# Fitting a minibinder to the surface of thymidylate synthase ThyX

A binder for this site on thymidylate synthase ThyX faces a problem of mixed chemistry. The surface spans helices, strands and loops, with aromatic and aliphatic side chains lying among charged groups. Covering the nonpolar parts releases water, but any polar group buried along with them needs a new partner.

The target sequence is: MNKPDLTKMRVEIKWAEDMWQQIKDATMTTIGKDKGSYPDHDWKLRLLMAEHSPIRLGFVILKIYNAPQFVHGHLVRHSNGVVPFVSSLRNDRNDYDEAPNRNTLQSATYYFNFQALINVARKRLCNCASYETRKAFGMIRDEIVKLEPEAASRMVRECVYRNGMCPEMFSCGYNKTDAFKEELMEYIKGFESQICDKMNIRKGTNE

The starting design, a 68-residue minibinder, is: QLREITEDDIDRLIRAHKQLLRGADPDEVLDLVEDHPQMREVVLQRIEAVREFKRWVRRHLGDDFDDR

Structure prediction before any mutation:
């Protein structure tokens, strides 16, 4: 059967806002202090790596153009922190009412919070996910890296998140590749500062 | 029934979001979007995120948090 044409598929950020000052201020006022300083890279990364509910305050509104209907179907299965804005997945087509099928191209606007971006990445950037959905979500990650590099750094496939362990019954083998090693090393850089803060392991003092 | 979001709908959702940031009553903010199920769902999820955030801060960040 024919593969869908992805050459016109693209992602556009419709709205994004830096929520980090608001997150920091809400944290400070909850512990009885006045407003806090804008958080640095390490503070943001600690919150994102812990994946507790406060990262749900970060969000984007984005539009996926000209994706196969089944790609939208995959994404709408992720209900926590994802809200699709469609009355019908056919509303953004310019051509009318050919018999729709799973490969029919459609556009849709989505709300994603940061926890959802991380969760969906684990499932949809994996090689066991449909190629078309992986490509669409990879385009989403490419837009997030421009706006929120700390959040984007946590949008990794499952085996990277699991430090090399594949949870699939039949692994795709990516976790055995040099590309995996490079991706894991980049992902682990974020944990180095957390380790120094939490585990009584001092940077450069026990060398 | 879900309906297609317009640019005006996005503007209204962002206005609701800004009201939540300013500390408006969540029920009043939900009234701003009551006619649009998807926008209402976003606002509900954000209200819940604020509640979970406050609980998490009280439990975890007070010990390790600093003003950097």

All structures and binding effects here are computed rather than measured. Each mutant is made from, and compared with, the current lead, meaning the best design so far.

## 1. R3P/E4Q

For R3P/E4Q, the predicted outcome is a loss of affinity. Both positions lie in the binder's N-terminal loop, where R3 grazes target V86 and E4 grazes target V86 and S87. Proline makes no lasting contact, and glutamine only brushes target S87 and T109. Such marginal contacts explain little, although a stiffer backbone or altered charges could matter. The starting design remains the lead.

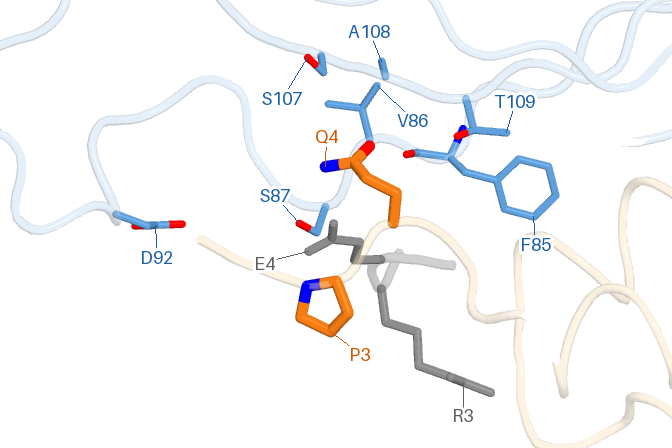
R3P/E4Q near target V86, S87 and T109, with old side chains gray, new ones orange and target residues blue. Throughout, dashed lines are the polar contacts of just the one model drawn; the text follows the consensus of the predictions, so the two can differ.

## 2. E52S

Bearing E52S, the binder is predicted to bind with essentially unchanged strength. This helix 3 residue hydrogen-bonds to target S53 through its backbone, and serine does the same, which probably explains the tolerance. The mutation is not kept.

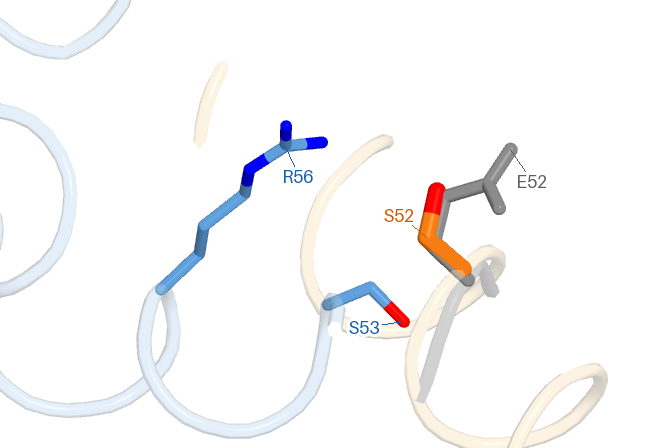
E52S beside target S53 and R56.

## 3. H17L/Q38W

The H17L/Q38W mutant's affinity is estimated to be far lower than that of the current lead. In binder helix 1, leucine retains the histidine's contact with target F59 but gives up its hydrogen bond to E17 and its packing against M19. In helix 3, tryptophan adds target P84 to the existing F85 contact, while binder R46 stops packing against target Y111. Losing the histidine is a plausible cost, but neither mutation is tested alone. Both are discarded.

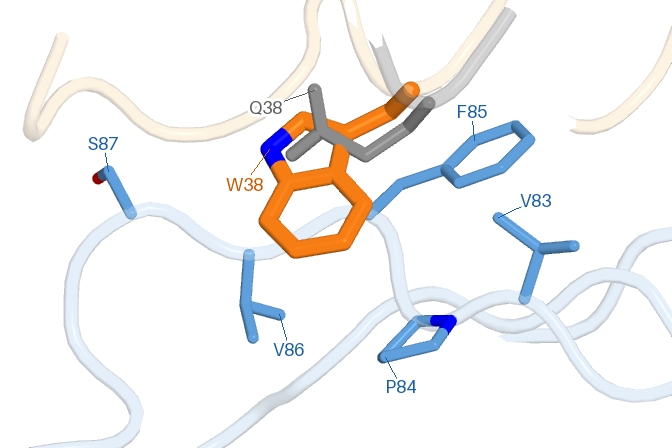
Q38W beside target V83, P84 and F85.

## 4. D66A

With D66A, the prediction is no appreciable change in affinity. The aspartate, in the binder's C-terminal loop, only skims target K24 and W43, whereas alanine rests against target I31. Exchanging a peripheral charge for a small nonpolar contact appears to be an even trade, and the lead stands.

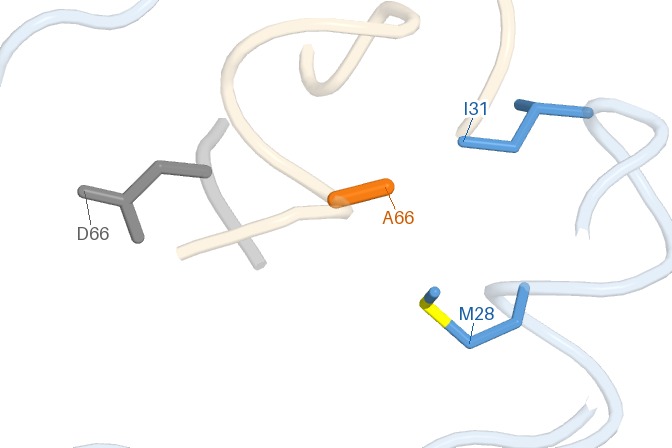
D66A near target M28 and I31, with the old binder superimposed on the new pose.

## 5. E41D

Carrying E41D, the binder is expected to bind less strongly. Either acid at this helix 3 position lies against target V83, so the contacts do not explain the loss. Aspartate, shorter by a methylene group, may offer the valine less nonpolar surface, and it generally favors helices less. Glutamate stays.

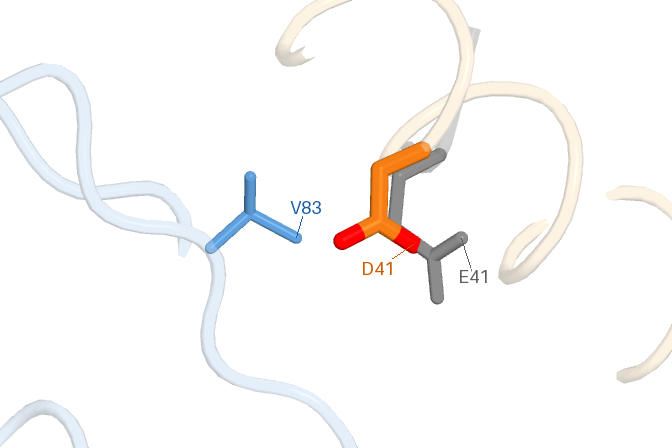
E41D beside target V83.

## 6. E7D/R68Q

The estimated affinity of E7D/R68Q is close to that of the current lead. In binder helix 1, aspartate preserves the salt bridge to target K14. At the C-terminus, glutamine removes a positive charge near target R46 but finds no stable partner. Relieving that repulsion might seem helpful, yet the pair shows no net benefit and is not retained.

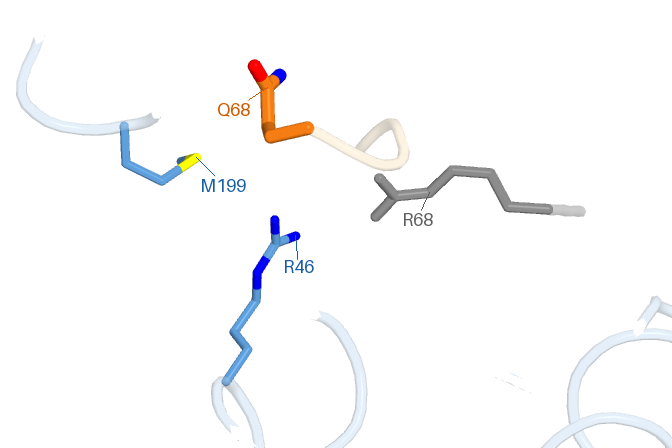
R68Q near target R46 and M199, with the old binder superimposed on the new pose.

## 7. E4K

For E4K, the computed outcome is a loss of affinity. Lysine in the N-terminal loop merely grazes target S87, but the binder as a whole shifts. Binder F53 leaves target A26 and L57 for T30, and binder R46 loses its packing against target Y111. New contacts from binder A49 and V50 apparently do not compensate. The result suggests that glutamate matters here despite its faint direct contacts, and it is kept.

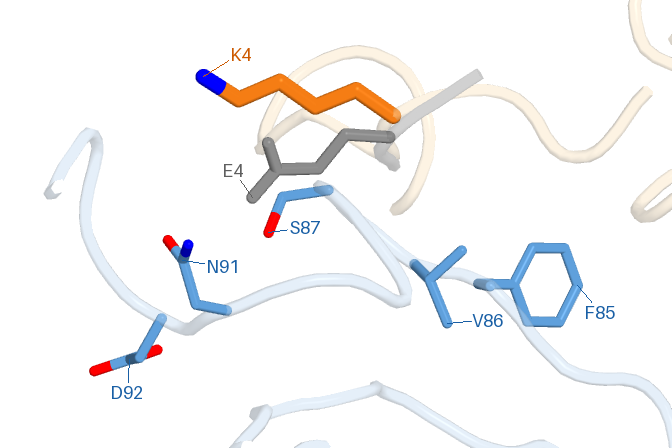
E4K near target V86, S87 and D92.

## 8. E4L/Q38M

With E4L/Q38M in place, the binder is predicted to bind far less strongly. Leucine in the loop scarcely reaches target V86 and S88, while methionine in helix 3 extends the contact with target F85 to V83 and P84. The added packing does not account for so large a loss. Both positions have figured in earlier predicted losses, so either could contribute, and neither mutation is adopted.

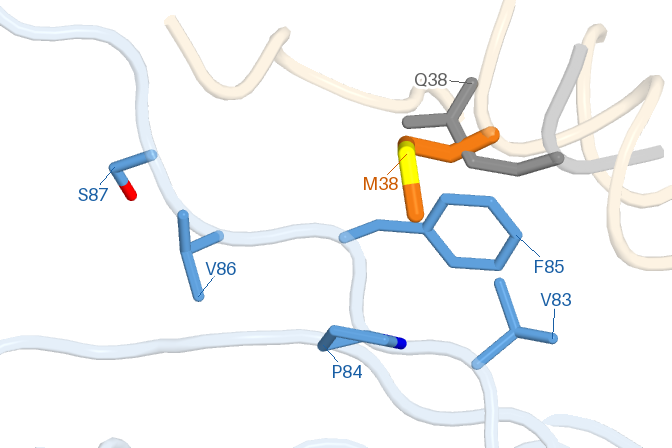
Q38M beside target V83, P84 and F85.

## 9. F65Y

The F65Y mutant's affinity is estimated to be higher than that of the current lead. In the binder's C-terminal loop, phenylalanine lies against target T27 and W43. Tyrosine instead settles against target M28 and I31, hydrogen-bonds to W43, and uses its backbone to bond with K33. Binder K54 and D67 also gain packing against target T30 and M28, respectively.

Tyrosine probably suits this site because its ring can cover nonpolar side chains while its hydroxyl can pair with an indole NH. This mutant becomes the lead.

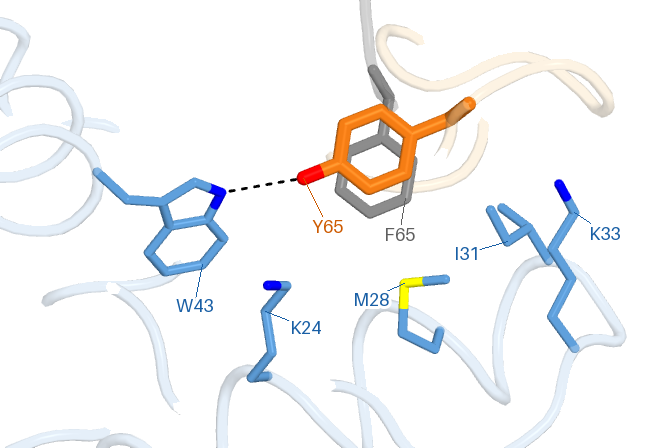
F65Y among target M28, I31, K33 and W43, with the old binder superimposed on the new pose.

## 10. Q45Y/W56M

For Q45Y/W56M, the predicted outcome is a large loss of affinity. Both positions lie in helix 3. Tyrosine keeps the glutamine's hydrogen bonds to the backbone of target S79 and G81 and adds packing nearby. Methionine, however, loses the tryptophan's hold on target L47, H52 and P54, including the hydrogen bond to H52. Neighboring binder residues E52, V57 and R58 lose contacts too. Removing the broad indole ring is the likelier cause, though it is not isolated, and the lead is unchanged.

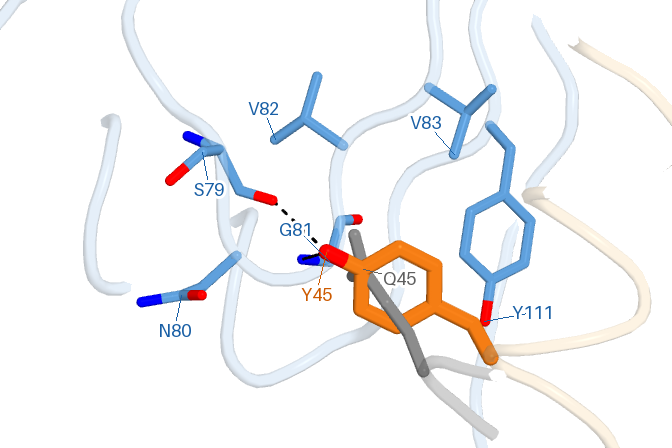
Q45Y beside target S79, N80, G81 and V83.

## 11. Q45N

Bearing Q45N, the binder is expected to bind much less strongly. Asparagine offers the same amide on a shorter side chain, and it lies against target Y111 instead of bonding to the backbone of S79 and G81. More distant contacts from binder E4, I10 and I14 also disappear. Since both glutamine and tyrosine can make those hydrogen bonds, reach appears to be what asparagine lacks. Glutamine is retained.

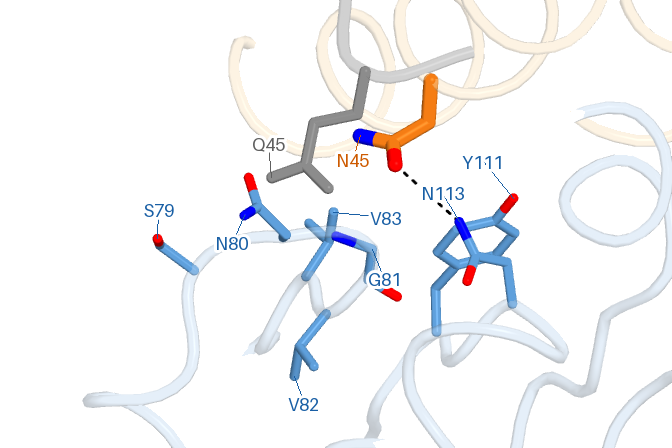
Q45N near target S79, G81 and Y111.

## 12. E4W/E41W

The modelled affinity of E4W/E41W is lower than that of the current lead. In that lead, binder E4 forms a salt bridge with target K63 and a hydrogen bond with T109, which tryptophan trades for contact with target L89. Binder W41 meets target V83, as the glutamate does. Lost polar pairing may contribute, but single mutations at both positions have already lowered predicted affinity. Both glutamates stay.

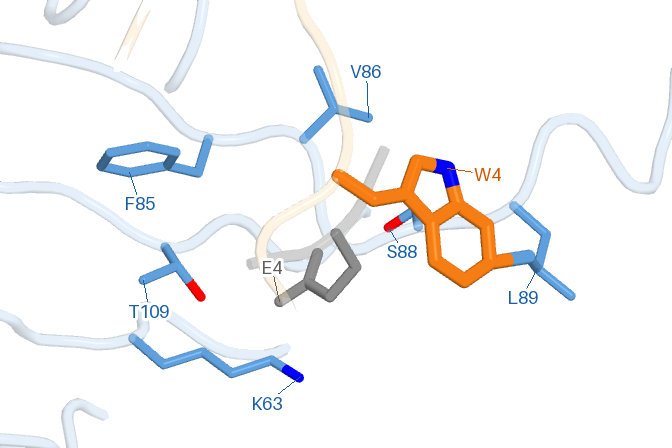
E4W near target K63, L89 and T109.

## 13. E7D/M39A

For E7D/M39A, the computed outcome is essentially no change in affinity. This time, aspartate in helix 1 loses the salt bridge to target K14, and alanine in helix 3 gives up most of the methionine's contact with target F85. Neither interaction seems essential in this setting, but the pair offers no gain and is set aside.

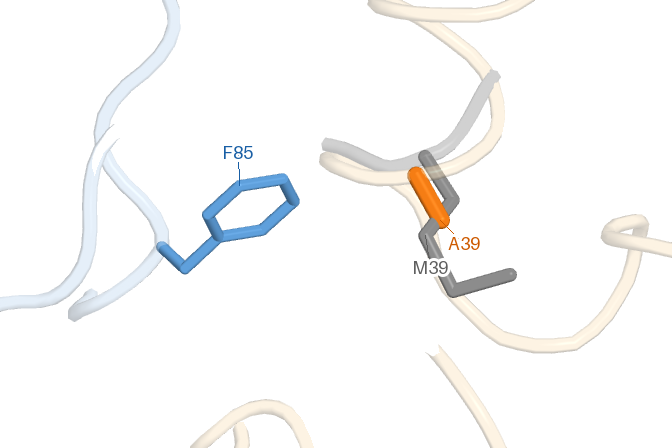
M39A beside target F85.

## 14. I5Y/W56Y

Carrying I5Y/W56Y, the binder is predicted to bind far more weakly. In the N-terminal loop, Y5 keeps contact with target F85 but loses T109. In helix 3, Y56 still touches target H52 but loses the hydrogen bond to it and the packing against L47 and P54. The binder also shifts on the target. The result again points to a need for tryptophan at position 56, although I5Y may share the blame. Neither mutation is kept.

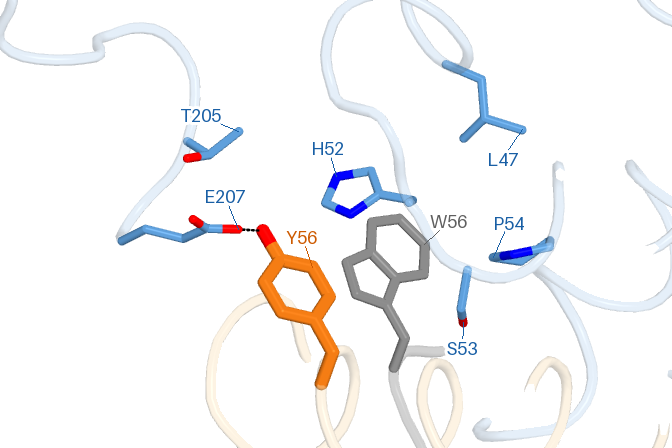
W56Y near target L47, H52 and P54.

## 15. K18R/R46M

The K18R/R46M mutant's affinity is estimated to exceed that of the current lead. In helix 1, arginine exchanges the lysine's salt bridge to target E17 for one to target D18, and also lies against target Q22. In helix 3, methionine keeps contact with target F59 but gives up the arginine's packing against L57 and Y111 and its hydrogen bonds to Y111 and the backbone of R56 and L57. Elsewhere, target K63 now pairs with binder E7 instead of E4, and binder I10 and I14 leave target W15 for K14 and A16.

Methionine may spare the cost of burying a charge among nonpolar side chains, or the new salt bridge may seat helix 1 better. The effects cannot be separated, and both mutations pass into the new lead.

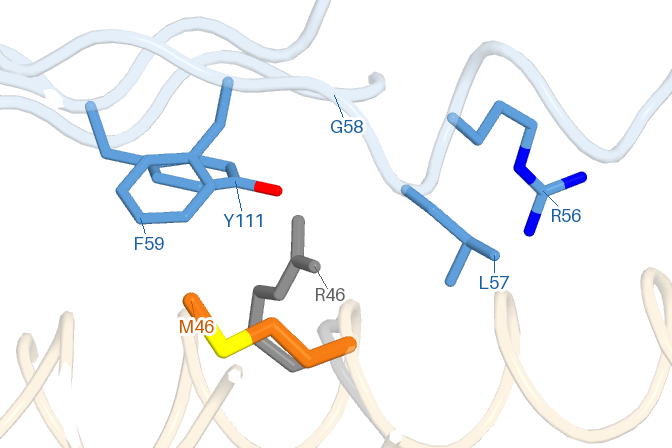
R46M beside target L57, F59 and Y111.

## 16. D67I

For D67I, the predicted outcome is a loss of affinity. In the C-terminal loop, aspartate forms a salt bridge with target K24, hydrogen-bonds to K24 and S37, and nestles against G36 and S37. Isoleucine has neither charge nor a polar side chain and makes no persistent contact, so the tail probably loses an anchor. The mutation is rejected.

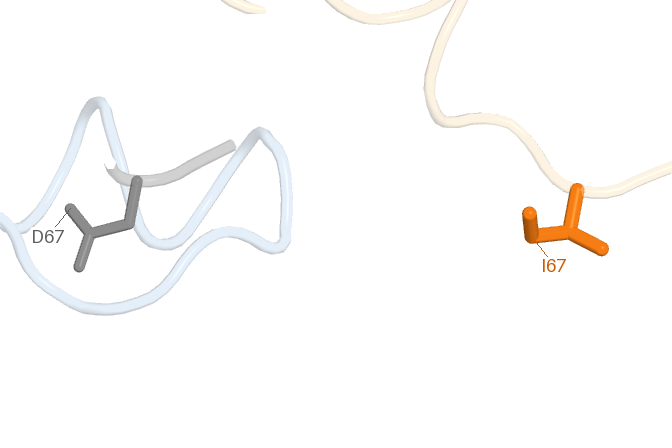
D67I, with the old binder superimposed on the new pose and no target residue near enough to draw.

## The final design and what the site favors

The best design overall is K18R/R46M/F65Y, which has a confidently modelled interface and is predicted to bind more strongly than the starting design.

Its sequence is: QLREITEDDIDRLIRAHRQLLRGADPDEVLDLVEDHPQMREVVLQMIEAVREFKRWVRRHLGDDYDDR

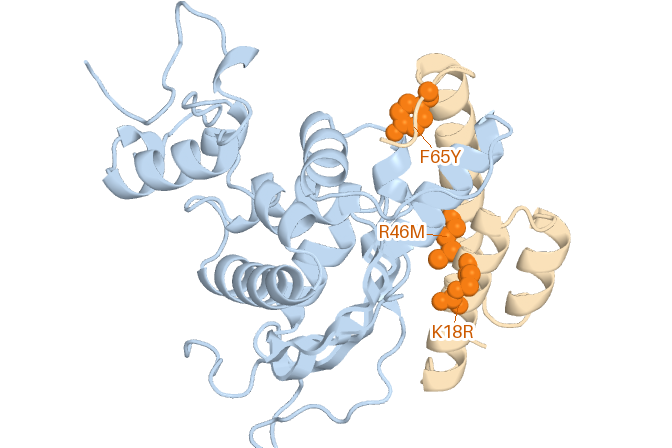
The final complex, with the target pale blue, the binder pale orange and the side chains changed by K18R/R46M/F65Y as orange spheres.

The predictions favor a largely nonpolar face on binder helix 3. V42 covers target V83, F85 and Y111, and F53 covers target A26, T27, P54 and L57, although neither position is tested by mutation. Tryptophan appears best at binder position 56, beside target L47, H52 and P54. Methionine at 46 and arginine at 18 are favored as a pair.

Around that face, the predictions favor well-placed polar groups on the binder. The clearest cases are tyrosine at 65 for target W43, glutamine at 45 to reach the backbone of target G81, and aspartate at 67 for target K24 and S37. The side chains at binder positions 7, 39, 52, 66 and 68 appear more forgiving.

The same predictions argue against shortening binder Q45 or E41, replacing E4, shrinking W56 or making D67 hydrophobic. They also advise caution over removing H17 or placing a large nonpolar residue at 38, since additional packing does not by itself raise predicted affinity.